Shaping an antibody to the helix and loops of a MazF-like toxin

A binder at this site has to cover exposed nonpolar side chains while accommodating the charged groups and bare backbone that lie among them. Burying hydrocarbon is favorable, but a polar group stripped of water usually needs a new partner. The target is a PemK-like, MazF-like toxin from a type II toxin-antitoxin system of Sphingomonas, and the binder is an antibody Fv. All structures and outcomes here come from computation, with no assay behind them.

Target sequence: MEDEILRGDVVSAAIGSGFGGKPRPFIAVQSDRYPTDRVILVGCTSVIDAQFPFRPVLLPLPTNGLELRCQVMIDIPVSSYRSKISRRIGRLNASELAEIDSALLIVLGFADV

Starting antibody: VH: QVQLQESGGDLVKPGGSLRLSCAASGFTIIFYTMNWVRQAPGKGLEWLSSIFGARGITNYADSVKGRFTISRDNAKNSLYLQMNSLRAEDTAVYYCARNQYPYSLLSGLEYWGQGTLVTVSS VL: QSALTQPPSASGSPGQSVTISCTGTSSDVVGMKYVSWYQQHPGKAPKLMIYEASERPSGVPDRFSGSKSGNTASLTVSGLQAEDEADYFCSSHTANDNIVFGGGTKLTVL

A model of the two together, with the target as the first chain:
Amino acid sequence: MEDEILRGDVVSAAIGSGFGGKPRPFIAVQSDRYPTDRVILVGCTSVIDAQFPFRPVLLPLPTNGLELRCQVMIDIPVSSYRSKISRRIGRLNASELAEIDSALLIVLGFADV
Amino acid sequence: QVQLQESGGDLVKPGGSLRLSCAASGFTIIFYTMNWVRQAPGKGLEWLSSIFGARGITNYADSVKGRFTISRDNAKNSLYLQMNSLRAEDTAVYYCARNQYPYSLLSGLEYWGQGTLVTVSS
Amino acid sequence: QSALTQPPSASGSPGQSVTISCTGTSSDVVGMKYVSWYQQHPGKAPKLMIYEASERPSGVPDRFSGSKSGNTASLTVSGLQAEDEADYFCSSHTANDNIVFGGGTKLTVL
Repeated sequence: MEDEILRGDVVSAAIGSGFGGKPRPFIAVQSDRYPTDRVILVGCTSVIDAQFPFRPVLLPLPTNGLELRCQVMIDIPVSSYRSKISRRIGRLNASELAEIDSALLIVLGFADV
Repeated sequence: QVQLQESGGDLVKPGGSLRLSCAASGFTIIFYTMNWVRQAPGKGLEWLSSIFGARGITNYADSVKGRFTISRDNAKNSLYLQMNSLRAEDTAVYYCARNQYPYSLLSGLEYWGQGTLVTVSS
Repeated sequence: QSALTQPPSASGSPGQSVTISCTGTSSDVVGMKYVSWYQQHPGKAPKLMIYEASERPSGVPDRFSGSKSGNTASLTVSGLQAEDEADYFCSSHTANDNIVFGGGTKLTVL
């Protein structure tokens, strides 16, 4: 990794034993003010499941590096060593990050809902 | 079933104020971007405003910025448009509409209400 | 001027194909990747017919198709039927995430 992973980066990683070792997109959601040897990530899936209306859906943009419309599994954050991240594939813009921030506030119980 | 129903359209004089409501059912509005769109008689569609996110982030078209205020009440699952300093050119059918996907700002407007008529006339 | 330009009218005979164009007139709508198309019959709310330039919502017949090239998106209605007579609006987004609509196209079935 040539640079530090920053909040809002979209990265490719093969995290979790249940993924068969195939890389998938993850979004870094950990504050840049608290660097450790780990980073908090939320994974993306191309399966858009209407049973989870609290999960954001992101659309492909050249800047975010996503190839397909994806559902962000905001309710399944993972902690991973920075050394296990394959590469940065893009970065969320301010609007996309606001979508993720909104979902985190709701799912973690910080919003009045 | 996702449903949206606008209300509060009325006849008002220029310079007056009016508040529109949009009752939402079949979904939780805080998960979605909600929009107001209007259509003057015999004219096209004009997007006016949106609100999204847990903190209620808002955007406005230049034509209404400073005069109209979008808001919502999450407990009532309702969207509002406060319209002040009304002008004749604000005469239109006003629609509320929801984006397709949760939190998404770039998706299309999949669900629409039936509209409520606002007439601004002396 | 609208940031999206559509022809004001289009027409075709039953069974034929008609294509309606939507061209971005500013850098804010460059690429036309997230263009939507709406059908509106008189007195009714708009109905989403195409999203993401070429995708159809469930329940929209496959004779409605969308495409894009450069700054122009196109809606094609094939196998034209009398019920297709309506106004059609394209939409896209600005850099500030505001929605912009084209001026609309009245489609007449002859």

Numbering runs sequentially along each chain. Antibody residues are marked heavy or light, and unmarked residue names belong to the target. At the start, heavy CDR-H1 and CDR-H2 lie against the helix bearing S102 and I106, CDR-H3 reaches between that helix and the loop from P53 to L61, and the light chain covers the end of that loop and R69. Each candidate is built from and compared with the parent, the best design so far.

The first candidate changes G to N at heavy position 53 and P to Y at heavy 102. It is predicted to bind far less tightly than the parent, and no reliable complex emerges. Heavy G53 only grazes S102, whereas heavy P102 rests on P53 and makes a backbone hydrogen bond with V57. Proline's rigidity may hold CDR-H3 in register with the target loop, though the two mutations are not separated.

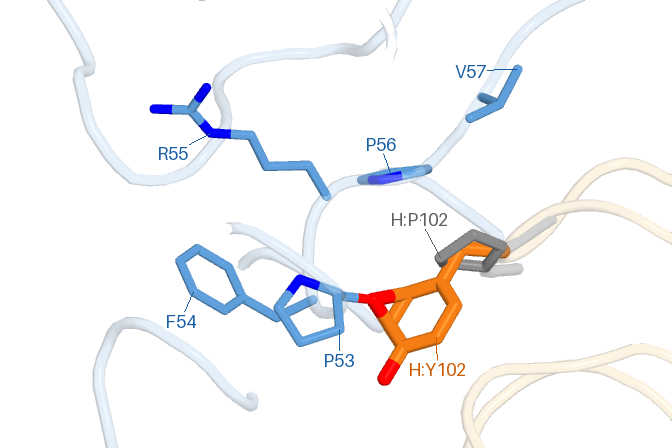
Heavy P to Y at 102 beside target P53 to V57, with the old side chain gray, the new one orange and target residues blue. Each close-up shows one of several predicted models, with close polar atoms joined by dashes; only those that persist from model to model count as bonds in the text.

The next changes Y to E at light 34 and D to S at light 97. Predicted binding is severely impaired. Light Y34 in CDR-L1 covers L59, P60 and L61 and hydrogen bonds to the P60 backbone. Glutamate, a poor chemical match for that nonpolar stretch, hardly reaches it. Light S97 also lacks the hydrogen bond that the aspartate makes to S95.

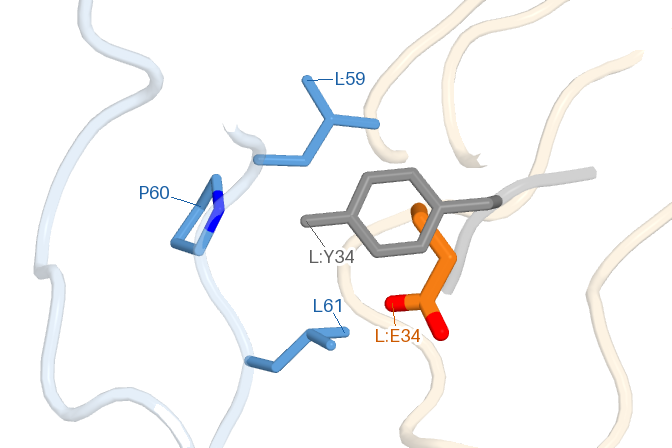
Light Y to E at 34 near target L59, P60 and L61.

With P to M at heavy 102, Y to I at heavy 103, K to M at light 33 and D to Q at light 97, the modelled association deteriorates. Heavy M102 spreads over P53 to P56 but loses the backbone bond to V57. Heavy Y103 bridges loop and helix, while the smaller isoleucine touches only E99 and A103, suggesting that the gap needs a ring to fill it. Both new light side chains make only glancing contact, and the bond to S95 is lost.

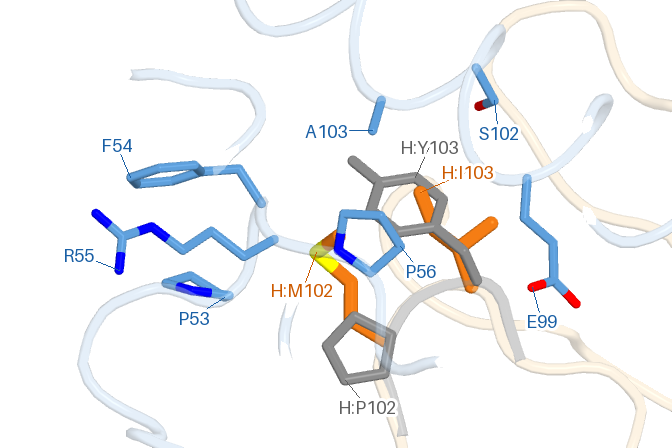
Heavy Y to I at 103 and P to M at 102, with target P53 to P56, E99, S102 and A103.

Changing Y to F at heavy 103 and M to F at light 32 gives a predicted improvement. Heavy F103 gives up the hydrogen bond to the F54 backbone and the contact with R55, but stays among F54, P56, E99, S102, A103 and I106. Heavy S104 now hydrogen bonds to the V57 backbone, and heavy Y101 reaches I48. Removing the hydroxyl may let CDR-H3 settle better. Light 32 has no persistent target contact in either form, although an indirect effect is possible. This candidate becomes the parent.

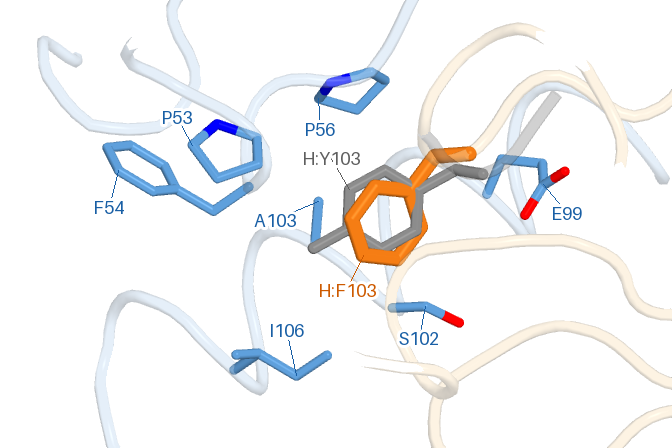
Heavy Y to F at 103 among target P53, F54, P56, E99, S102, A103 and I106.

A candidate with G to N at heavy 53, A to L at heavy 54 and L to P at heavy 105 looks neutral in prediction. In CDR-H2, heavy N53 hydrogen bonds to E99, S102 and the A98 backbone, and heavy L54 extends onto L105 and A111. Proline, however, has no amide hydrogen, and the backbone bonds from heavy 104 and 105 to E99 disappear, as does the contact of heavy L106 with L61. Gains and losses may cancel, and the parent stays.

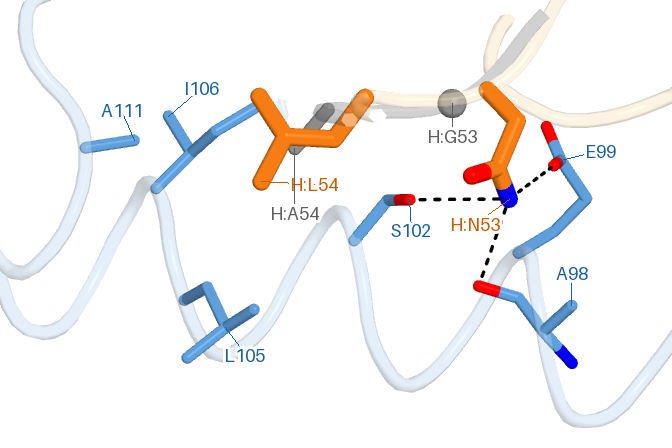
Heavy A to L at 54 and G to N at 53, with target A98, E99, S102, L105, I106 and A111.

The same G to N at heavy 53 and A to L at heavy 54 now come with V to F at light 30 and E to I at light 55. This variant is predicted to bind more tightly. The CDR-H2 contacts recur, with an amide serving the helix's polar groups and a leucine its nonpolar end. Light F30 newly reaches L61, while light I55 only brushes R69. The backbone bonds to E99 vanish here too, so they seem dispensable. The difference from the previous candidate lies in keeping heavy L105, which now touches E96, in the light mutations, or in both. All four mutations pass into the new parent.

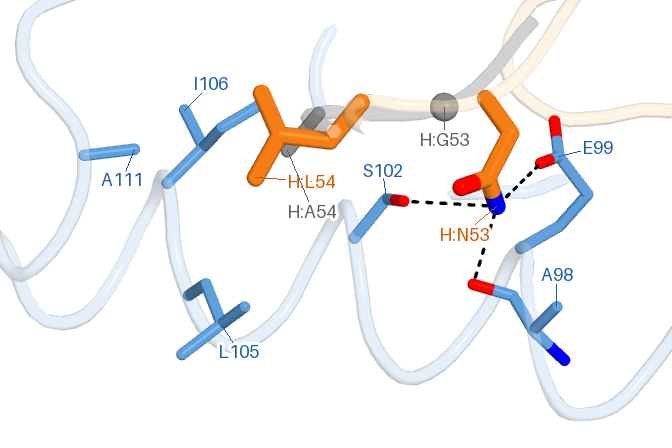
Heavy A to L at 54 and G to N at 53 beside target A98, E99, S102, L105, I106 and A111.

After Y to R at heavy 32, S to D at heavy 104 and L to K at heavy 106, predicted binding is greatly weakened. Heavy D104 loses the serine's bond to the V57 backbone and leaves a carboxylate near V57 and L59. Heavy K106 still lies on L61, and heavy R32 loses a faint contact with P53. None of these new charges finds a target partner, so the cost of shedding water probably goes unpaid.

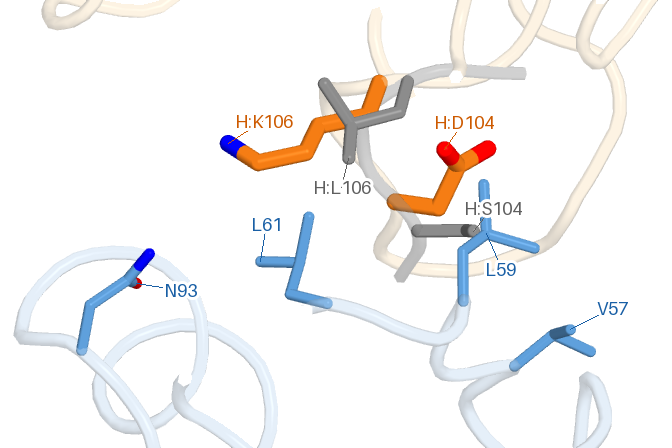
Heavy S to D at 104 and L to K at 106, with target V57, L59, L61 and N93.

With F to W at heavy 31, N to T at heavy 53, F to E at heavy 103 and E to V at light 52, the predicted association deteriorates sharply, leaving no dependable pose. In the parent, heavy F31 covers P53, F54 and I106, heavy N53 bonds to the helix, and light E52 forms a salt bridge with R69. Valine cannot make that bridge, and heavy E103 would put a charge in a largely nonpolar pocket close to E99. Either could be costly.

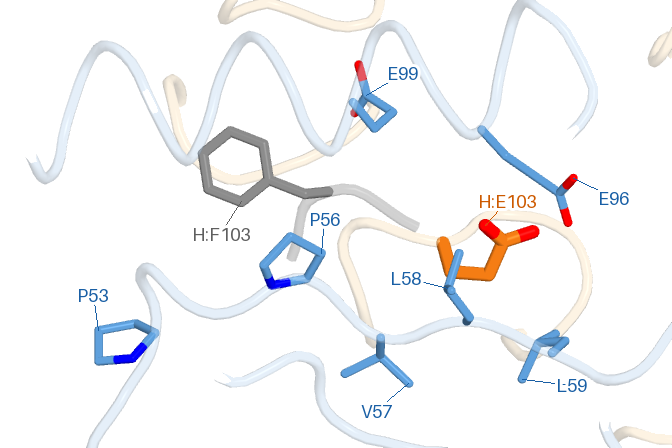
Heavy F to E at 103, laid onto the parent's pose, with target P53, P56, V57, L58, L59, E96 and E99.

Changing F to Y at heavy 103 and K to E at light 33 is a predicted setback. The tyrosine does not regain its bond to F54 and loses I106, while heavy S104 lets go of V57. This fits the idea that phenylalanine seats CDR-H3 better. Light E33 also withdraws from P60, however, and may share responsibility.

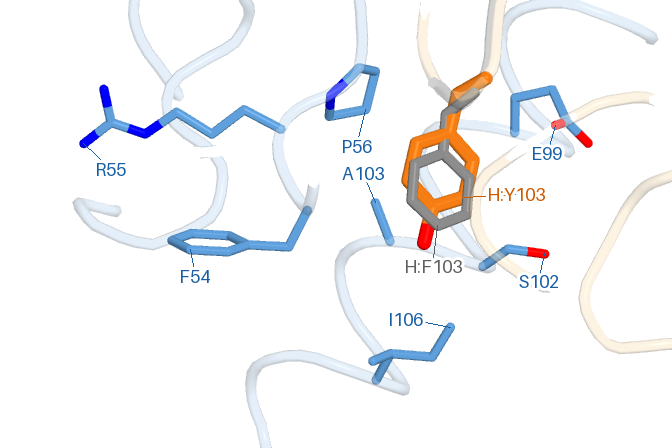
Heavy F to Y at 103 with target F54, R55, P56, E99, S102, A103 and I106.

A candidate with Y to R at heavy 32, Y to N at heavy 101, S to A at heavy 107 and Y to K at light 34 looks like a large step backward in prediction. Its placement is too uncertain to read contacts. Heavy 32 and 107 are marginal in the parent, but heavy Y101 lies on I48, V57 and R69, and light Y34 covers L59 to L61. Losing both of those rings is the likeliest explanation.

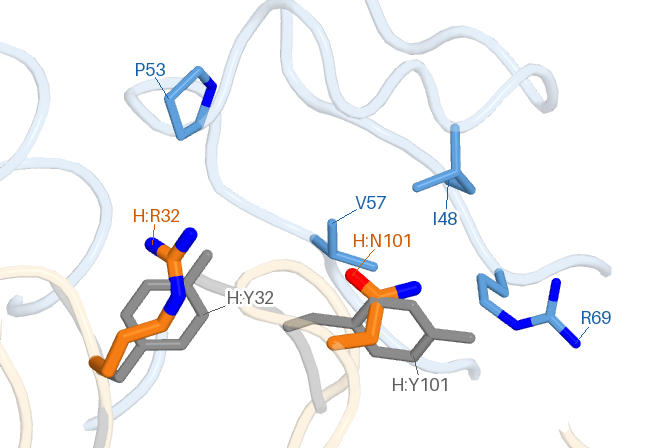
Heavy Y to N at 101 and Y to R at 32, laid onto the parent's pose, with target I48, P53, V57 and R69.

The variant with N to G at heavy 53, L to A at heavy 54, F to G at light 30 and A to E at light 95 is predicted to bind less tightly. Heavy 53 loses its hydrogen bonds, heavy 54 no longer reaches A111, and light 30 leaves L61. Heavy S104 also parts from V57, and light 95 stays clear of the target. The result supports the larger side chains at heavy 53, heavy 54 and light 30 as a group.

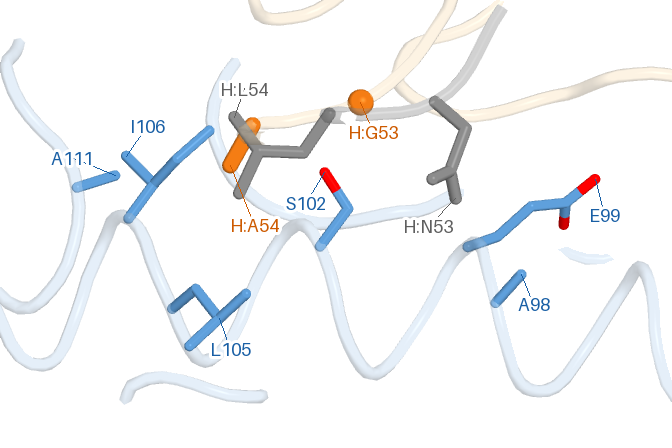
Heavy L to A at 54 and N to G at 53, with target A98, E99, S102, L105, I106 and A111.

With F to W at heavy 31, L to R at heavy 105, L to V at heavy 106 and Y to I at light 34, computed binding is badly impaired. Light I34 keeps L59 and L61 but cannot hydrogen bond to P60, and heavy V106 shifts from L61 to L59. Heavy W31 loses I106 despite its greater size. Heavy R105 gives up packing on S95 and E96 and forms no salt bridge with the nearby glutamates. Fit seems to count for more here than general hydrophobicity or opposite charge.

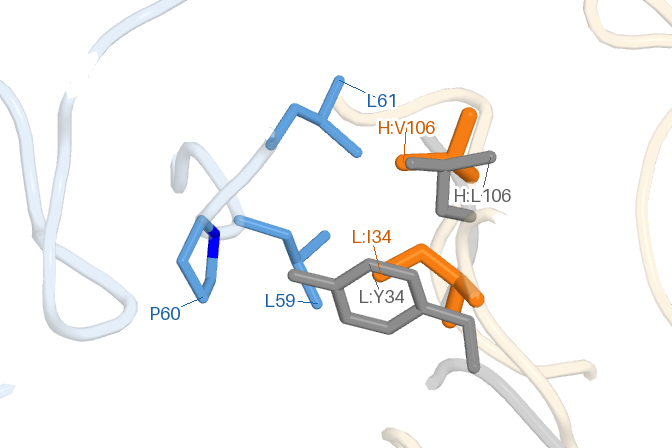
Light Y to I at 34 and heavy L to V at 106 beside target L59, P60 and L61.

Under L to E at heavy 54, Y to P at heavy 101, Y to F at light 34 and E to Q at light 52, the modelled association falls off steeply, with no trustworthy pose. Heavy E54 would bring charge against L105, I106 and A111, and heavy P101 removes the ring from R69. The light mutations look conservative, yet one deletes the hydroxyl available to P60 and the other the charge paired with R69. Their separate costs are unknown.

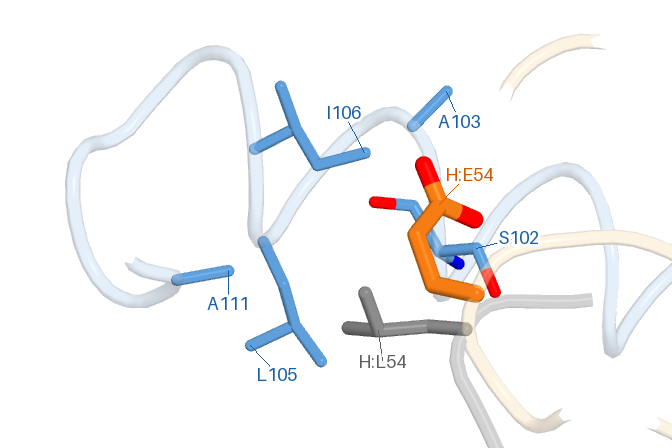
Heavy L to E at 54, laid onto the parent's pose, with target S102, A103, L105, I106 and A111.

Combining Y to W at heavy 32, L to G at heavy 105, E to R at light 52 and I to N at light 55 gives a major predicted setback. Again no pose can be trusted. Light R52 would turn attraction to R69 into repulsion, and heavy G105 has no side chain to lay against S95 and E96. The other two positions make little contact in the parent.

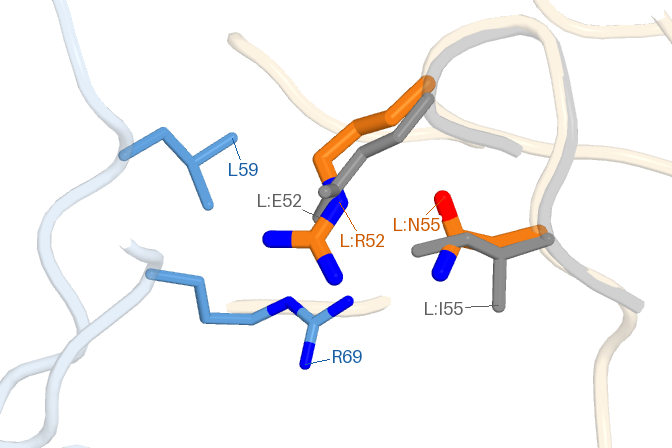
Light E to R at 52 and I to N at 55, laid onto the parent's pose, with target L59 and R69.

A candidate with Y to W at heavy 101, G to P at heavy 108 and K to R at light 33 looks like a step forward in prediction. Heavy W101 offers a broader ring to the same I48, V57 and R69, which may favor stacking with the arginine. Light R33 now rests on P60, and heavy P102 gains packing on V57. Heavy P108 stays off the target but could stiffen CDR-H3. No mutation can be credited alone. Although light D97 loses its bond to S95, this candidate becomes the parent.

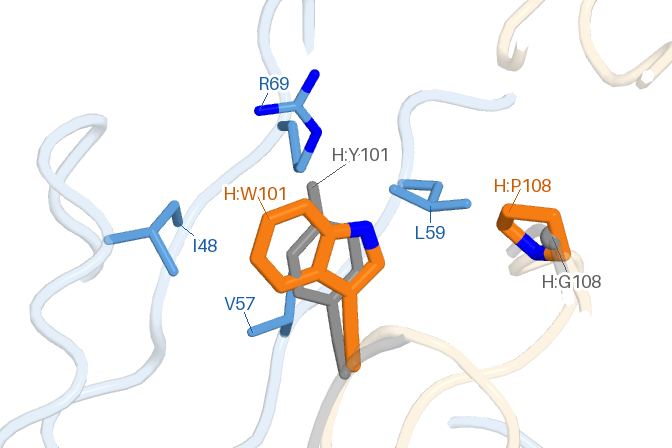
Heavy Y to W at 101 and G to P at 108, with target I48, V57, L59 and R69.

The variant with Y to T at heavy 32, R to D at light 33 and Y to H at light 34 is predicted to bind far less tightly. Light H34 keeps the hydrogen bond to the P60 backbone, but neither it nor light D33 packs on the proline ring. Heavy T32 leaves P53, and heavy W101 loses I48. The hydrogen bond alone evidently does not preserve the fit.

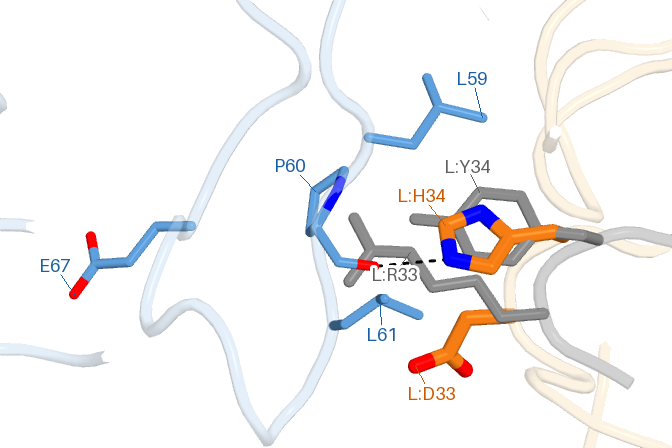
Light Y to H at 34 and R to D at 33, with target L59, P60, L61 and E67.

The best design is therefore the one that introduced heavy W101, heavy P108 and light R33. It inherits heavy N53, L54 and F103 and light F30, F32 and I55. Its interface is confidently modelled, and it is predicted to bind far better than the starting antibody.

Final antibody: VH: QVQLQESGGDLVKPGGSLRLSCAASGFTIIFYTMNWVRQAPGKGLEWLSSIFNLRGITNYADSVKGRFTISRDNAKNSLYLQMNSLRAEDTAVYYCARNQWPFSLLSPLEYWGQGTLVTVSS VL: QSALTQPPSASGSPGQSVTISCTGTSSDVFGFRYVSWYQQHPGKAPKLMIYEASIRPSGVPDRFSGSKSGNTASLTVSGLQAEDEADYFCSSHTANDNIVFGGGTKLTVL

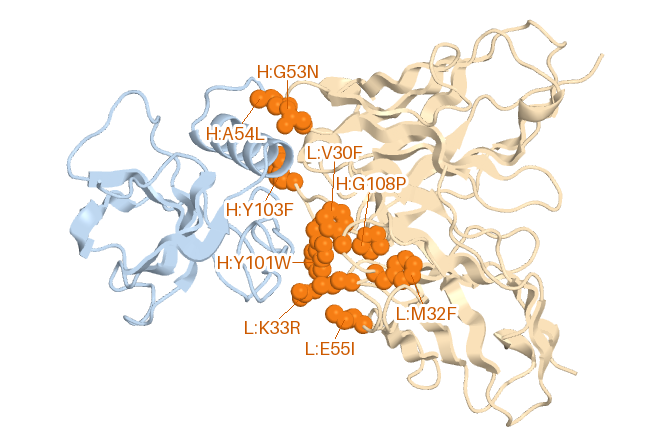
The final complex, with the target pale blue, the antibody pale orange and side chains that differ from the start as orange spheres.

The predictions favor a CDR-H3 with a large aromatic at heavy 101 against I48, V57 and R69, proline at heavy 102 and serine at heavy 104 bonding to the V57 backbone, and phenylalanine at heavy 103 between loop and helix. Along the helix they favor an amide at heavy 53, leucines at heavy 54 and 105, and phenylalanine at heavy 31. The stretch from L59 to L61 is best covered by light Y34, F30 and R33 with heavy L106, while R69 pairs with an acid at light 52.

They disfavor unpartnered charges on the nonpolar patches, smaller replacements for the central rings, an acid at light 33, and loss of the charge opposite R69. Every candidate that replaces light Y34 or heavy Y32 fares much worse, although heavy Y32 makes too little contact to explain this. Since mutations always come in groups, these preferences are inferences from recurring patterns.